# Fitting a minibinder to a FeoA-like domain

The surface our binder covers is a patch of beta strands, bordered by loops and helical segments, where charged side chains sit among exposed hydrophobic ones. It belongs to a ferrous iron transporter FeoA-like domain-containing protein.

Here is the target: MKKTLAGLKPGQSGVVDGLTAAGAVKRHFLDMGITKGVRITVERIAPFGDPIAVRLRGYSLSLRRDEAAKIELEG

And here is our starting design, a helical binder of 75 residues: SSLRDYTRAGFLLLKKQLEEAEEEFVKNPGDEKAKARYKRLTDDMVDYARAGQSREANEFLKRLMDRTYEKMAQQ

In silico complex, binder last:
């Protein structure tokens, strides 16, 4: 199983290895700075499992769980 | 969408509604209507944050999640 951002618990970090998103979603990820080599930390997950608050490049960003599943991590 | 109010006033209204929905959810975590409203307004705020690239909206979402867990832990 490929490791993804959706598999991380609050407090855990990973380095982006790739994106399986396509089209507008992928462009949105790239515009938000979600690119290969960036470290992302999961800060909080909403009580109902979605969205996921992450930190990257010094700021917080909220991702839907299905989006986080499309962000592959190294390791 | 194109019809969403992305002004400062629109953001403050959405923020207020979301805070109210969170309070309702915490009071009655088993109430499916309260849960659905909190989830729906959370999704609306994620959309707002994306459309406007709003760091404030993203930070608000993270802080709101923290408050929810703090309140639920006190119960």
């Amino acid at each position: 199983m490929k490791k993804t951002l959706a598999g991380l618990k609050p407090g855990q970090s990973g380095v982006v290895d790739g994106l399986t998103a396509a089209g507008a979603v992928k462009r949105h990820f790239l515009d938000m700075g979600i690119t290969k080599g960036v470290r992302i930390t999961v800060e909080r997950i909403a009580p109902f499992g979605d969205p996921i608050a992450v930190r990257l490049r010094g700021y917080s960003l909220s991702l839907r769980r299905d989006e986080a599943a499309k962000i592959e991590l190294e390791g | 969408s194109s019809l969403r109010d992305y002004t400062r006033a629109g953001f403050l209204l959405l923020k207020k509604q979301l805070e109210e929905a969170e309070e309702e959810f915490v009071k009655n975590p088993g109430d499916e209507k309260a849960k659905a409203r909190y989830k729906r307004l959370t999704d609306d705020m994620v959309d707002y944050a994306r459309a406007g690239q709003s760091r404030e909206a993203n930070e608000f979402l993270k802080r709101l999640m923290d408050r929810t867990y703090e309140k639920m832990a006190q119960q």

Every structure and outcome here is computed, with no experiment behind it. In the starting model, the binder's second and third helices supply most of the interface. Each round alters the best design so far, the incumbent, and is judged against it.

## Y69→H

With Y69→H, predicted binding improves. On helix 3, the tyrosine lies against target R44, A46 and P47 and hydrogen-bonds to the I45 backbone. The smaller histidine concentrates on R44, touching it and adding a hydrogen bond, which may suit this polar neighbor better. We carry H69 forward.

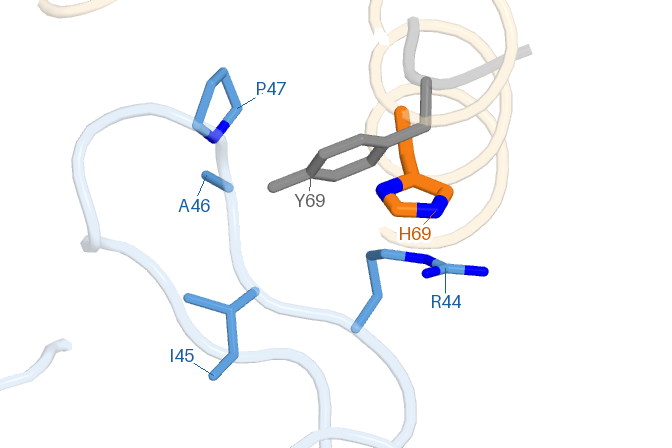
Y69→H beside target R44, I45, A46 and P47, with the old side chain gray, the new one orange and target residues blue. These views use one predicted model apiece and draw its polar contacts as dashes; the description keeps to bonds found in a majority of the models.

## M65→F

The predicted effect of M65→F is a decrease in binding. This helix 3 methionine touches target R44, A46, P51 and A53, while phenylalanine reaches only A46 and P51. A flexible chain may follow this surface better than a rigid ring. M65 stays.

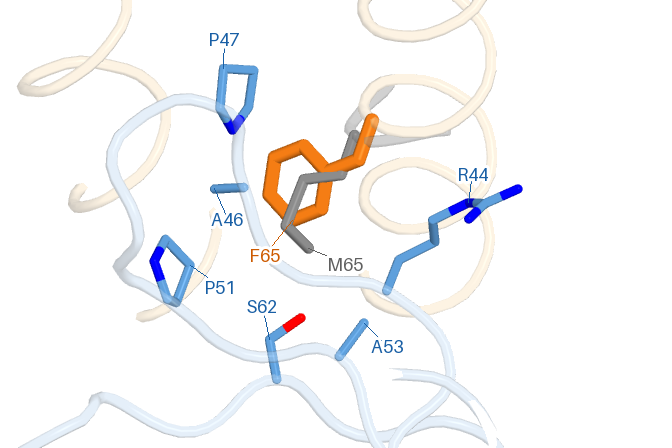
M65→F among target R44, A46, P51 and A53.

## R50→Q

With R50→Q installed, we expect a superior binder. On helix 2, arginine forms a salt bridge with target E67 but sits near the positive R64. Glutamine hydrogen-bonds to target H28 and E67, preserving the contacts with M32 and the S62 backbone. Shedding repulsion while keeping polar partners plausibly helps, and Q50 joins the incumbent.

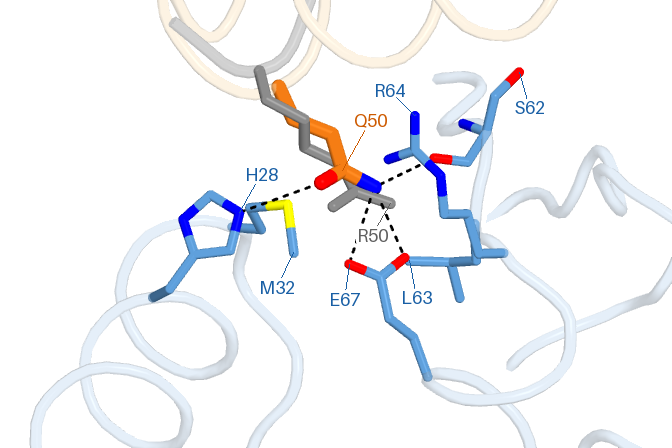
R50→Q with target H28, M32, S62, R64 and E67.

## Q50→R/H69→E

With Q50→R/H69→E, modelled binding weakens sharply. Glutamate gains a salt bridge to target R44, but arginine again brings positive charge near target R64. Both earlier gains are overwritten at once, so we cannot divide the blame, and we discard the pair.

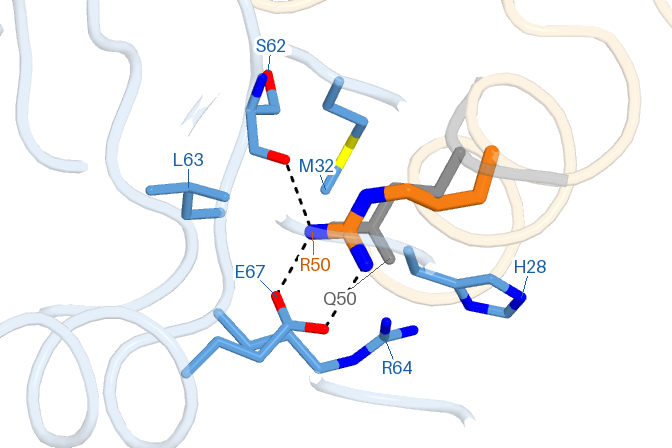
Q50→R near target H28, M32, R64 and E67.

## V46→W/Q50→T

For V46→W/Q50→T, the computed result is a large drop in binding. The helix 2 valine normally rests against target P51 and R64. Tryptophan may be too bulky there, and threonine too short for glutamine's hydrogen bonds, but the variant cannot be placed reliably, so these remain guesses. The incumbent stands.

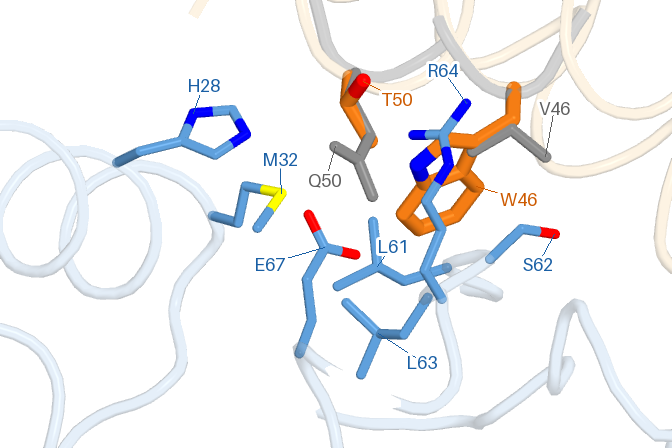
V46→W/Q50→T laid onto the earlier design's pose, by target H28, M32, S62 and R64.

## K35→S/N58→H

Carrying K35→S/N58→H, the design is predicted to be a stronger binder. On helix 2, serine largely gives up lysine's contact with target F48. On helix 3, histidine keeps asparagine's contacts with target S60, L61 and the S62 backbone, and adds packing against S62. The ring may cover this strand more fully, though neither change is tested alone. Both go forward.

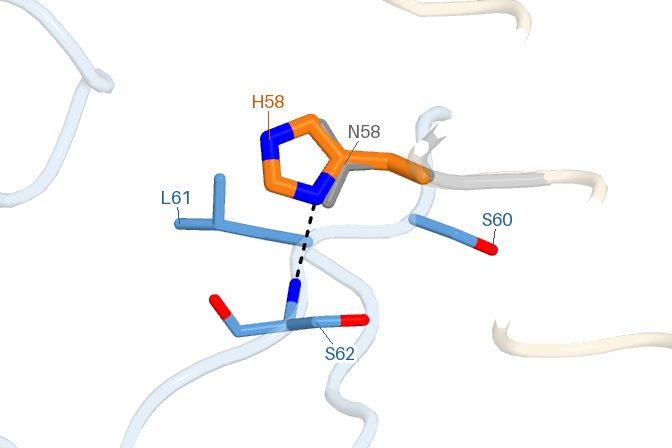
N58→H against target S60, L61 and S62.

## Q53→N

With Q53→N, predicted binding holds steady. Either amide in this binder loop only grazes target D31, so there seems little to gain by shortening it. We keep Q53.

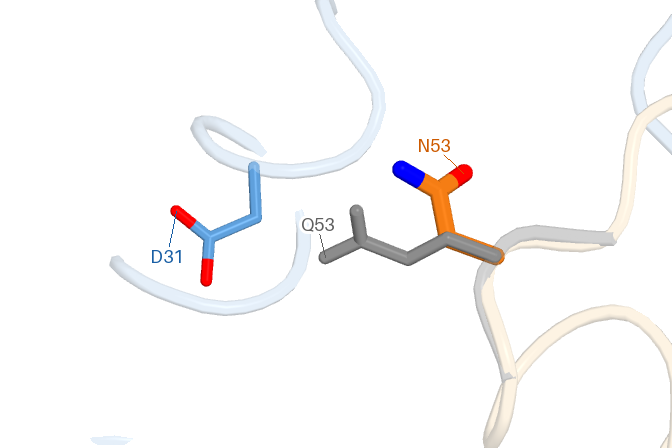
Q53→N beside target D31.

## E59→R

The computed effect of E59→R on binding is negligible. The helix 3 glutamate pairs with target R55 and hydrogen-bonds to the S60 backbone, whereas arginine finds no lasting partner. The lost contacts would suggest a penalty, so they don't explain this result. E59 remains.

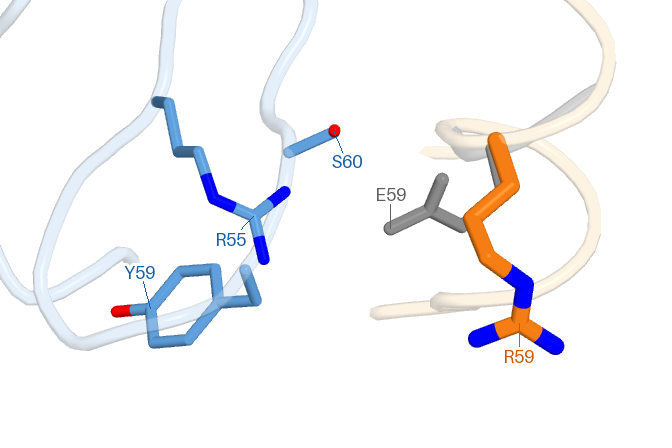
E59→R with target R55, Y59 and S60.

## V46→S

With V46→S in place, we expect a far inferior binder. Serine still touches target P51 and gains a hydrogen bond to S62, but loses the packing against R64. Binder D43 also loses its backbone hydrogen bond to that arginine. New polar contacts apparently cannot replace valine's fit, so we retain V46.

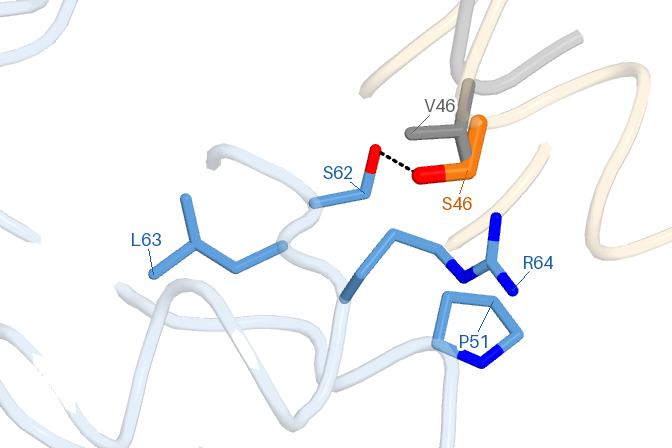
V46→S among target P51, S62, L63 and R64.

## K62→A/H69→Y

With K62→A/H69→Y, predicted binding falls steeply. On helix 3, alanine scarcely reaches target E43 and A53, where lysine's long chain lies. Tyrosine recovers its bond to the target I45 backbone but forfeits histidine's bond to R44. Either loss could contribute, and we take neither change.

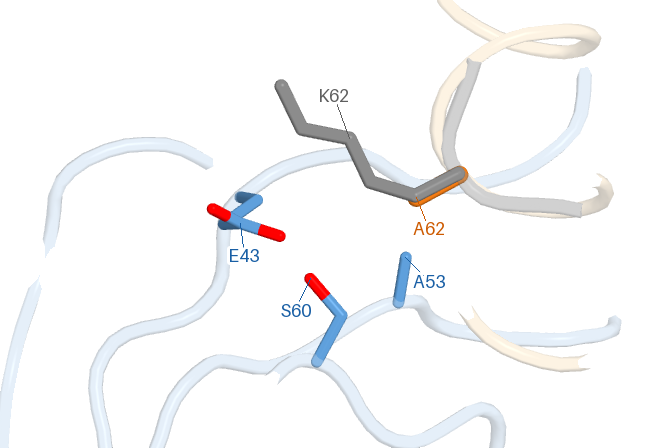
K62→A near target E43, A53 and S60.

## K39→L

For K39→L, the prediction is a large decrease in binding. The helix 2 lysine leans on target F48; with leucine, the binder shifts and this position merely brushes target S60. Binder Y38 also leaves F48, and H69 loses its hydrogen bond to target R44. The cost probably reflects that wider rearrangement. K39 stays.

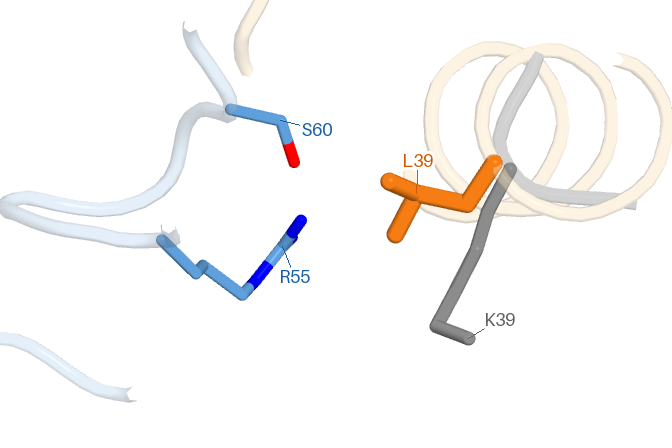
K39→L, with the old binder laid onto the new pose, near target R55 and S60.

## Q53→H/M65→F

With Q53→H/M65→F installed, we expect an equivalent binder. Histidine settles against target D31, while phenylalanine again misses target A53. A gain may offset a loss, although this round cannot separate them. The incumbent is unchanged.

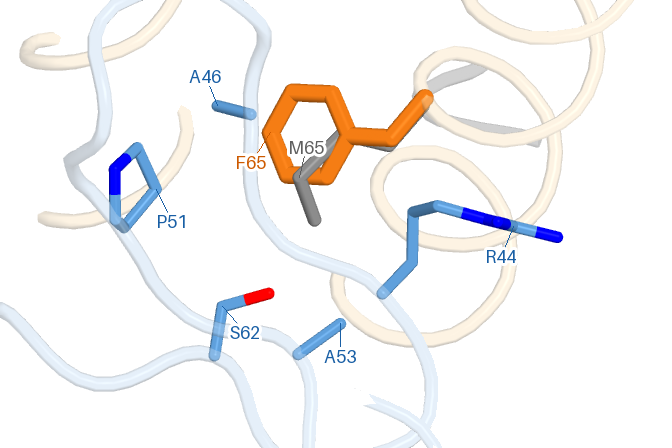
M65→F beside target R44, A46, P51 and A53.

## V46→M/H69→K

With V46→M/H69→K, modelled binding weakens greatly. Methionine extends valine's contacts to target S62 and L63, while binder Q50 swaps a hydrogen bond from target H28 to R64. Lysine replaces histidine's bond to target R44 with a nearby like charge. Crowding, repulsion or both may be responsible, and we drop the pair.

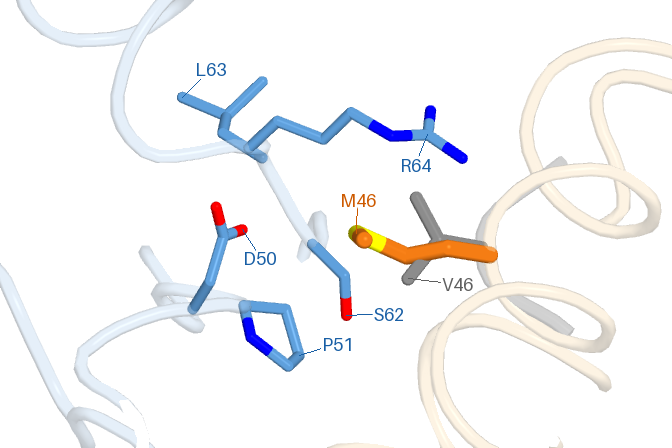
V46→M among target P51, S62, L63 and R64.

## K39→Q

The predicted difference in binding for K39→Q is essentially none. Glutamine rests on target F48 as lysine does. Taken with leucine's result, this suggests that a long, polar-tipped chain matters more than positive charge. We stay with lysine.

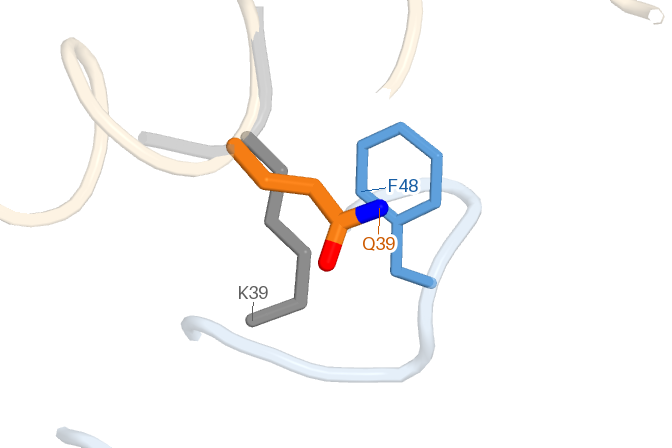
K39→Q against target F48.

## Q50→Y

Given Q50→Y, the design is predicted to be a much poorer binder. Tyrosine hydrogen-bonds to target E67 and the backbone of S62 and R64, yet loses glutamine's bond to H28 and its contact with M32. The large ring may fit this site badly despite its polar partners. Q50 remains.

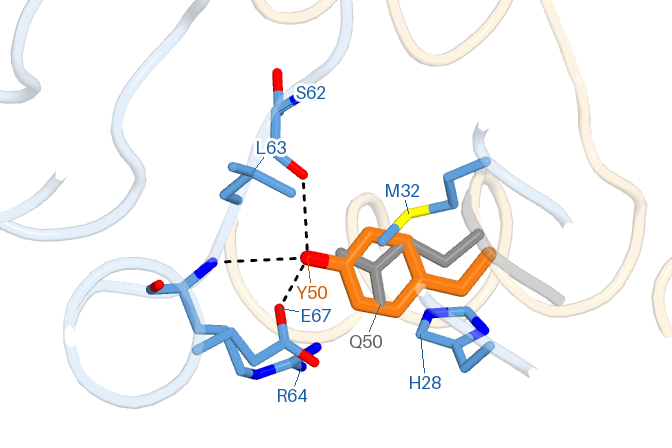
Q50→Y with target H28, M32, S62, R64 and E67.

## K62→E

With K62→E, computed binding stays level. Glutamate preserves the packing against target E43 and A53, adding a salt bridge to target R55 and a hydrogen bond to S60. Repulsion from E43 may cancel those gains. We keep K62.

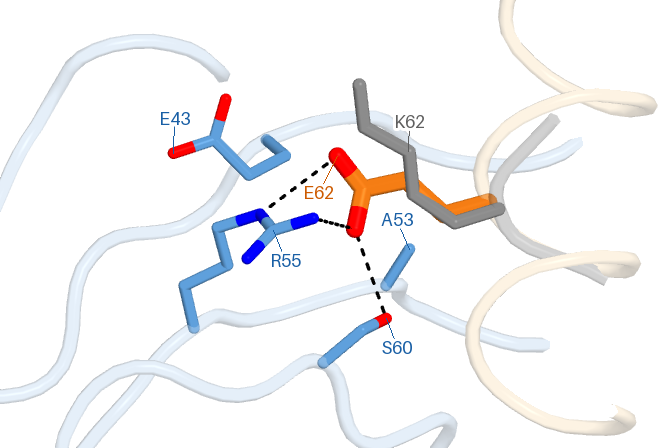
K62→E among target E43, A53, R55 and S60.

## D47→E

For D47→E, we see no real shift in predicted binding. The helix 2 aspartate forms a salt bridge with target R64, which the longer glutamate hardly contacts. That bridge seems to contribute little, and the incumbent holds.

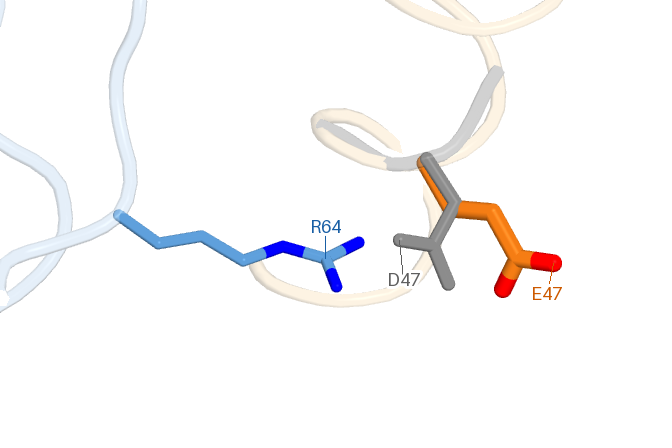
D47→E beside target R64.

## D47→K

With D47→K installed, we expect a comparable binder. Lysine also gives up the bridge and only skims target R64, perhaps staying far enough away to avoid repulsion. D47 is retained.

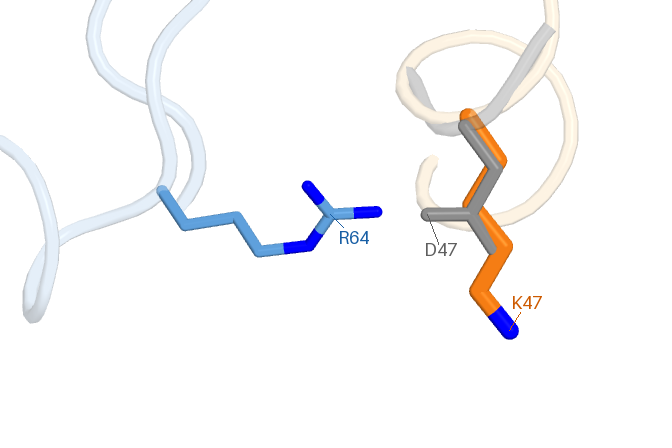
D47→K beside target R64.

## Q53→I

With Q53→I, predicted binding weakens severely. Glutamine's faint touch on target D31 disappears, which hardly explains so large a loss. A branched hydrophobic residue might disturb a loop that accommodates polar ones, but that is conjecture. We keep Q53.

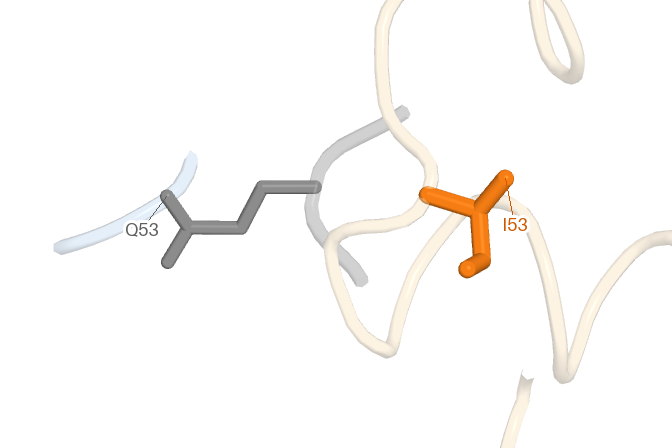
Q53→I, with the old binder laid onto the new pose and no target residue close enough to draw.

## Y69→H/R50→Q/K35→S/N58→H

These four changes make up our best design. Its interface is modelled with confidence, and it is predicted to bind far better than the start.

Here is its sequence: SSLRDYTRAGFLLLKKQLEEAEEEFVKNPGDEKASARYKRLTDDMVDYAQAGQSREAHEFLKRLMDRTHEKMAQQ

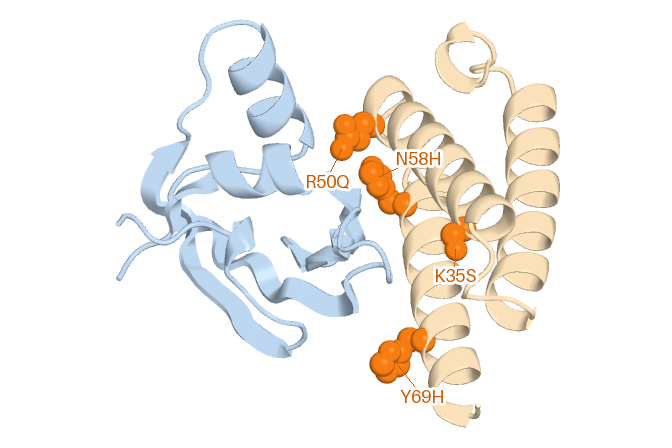
The whole final complex, with the target pale blue, the binder pale orange and side chains that differ from the start as orange spheres.

So what does this target want? On binder helix 2, the predictions favor a compact hydrophobic valine at 46, against target P51 and R64, and a neutral glutamine at 50, linking target H28, E67 and the S62 backbone. At 39, they favor lysine or glutamine lying against target F48.

On helix 3, they favor flexible methionine at 65 and histidine at 69, bonded to target R44. Histidine at 58, along the target strand, is supported only together with serine at 35. Position 62 accepts a long chain of either charge, and the salt bridges from 47 and 59 each appear dispensable.

The predictions argue against serine at binder position 46, arginine or tyrosine at 50, leucine at 39 and isoleucine at 53. Bulk at 46, alanine at 62 and charged residues at 69 also look risky, though that evidence comes only from paired changes.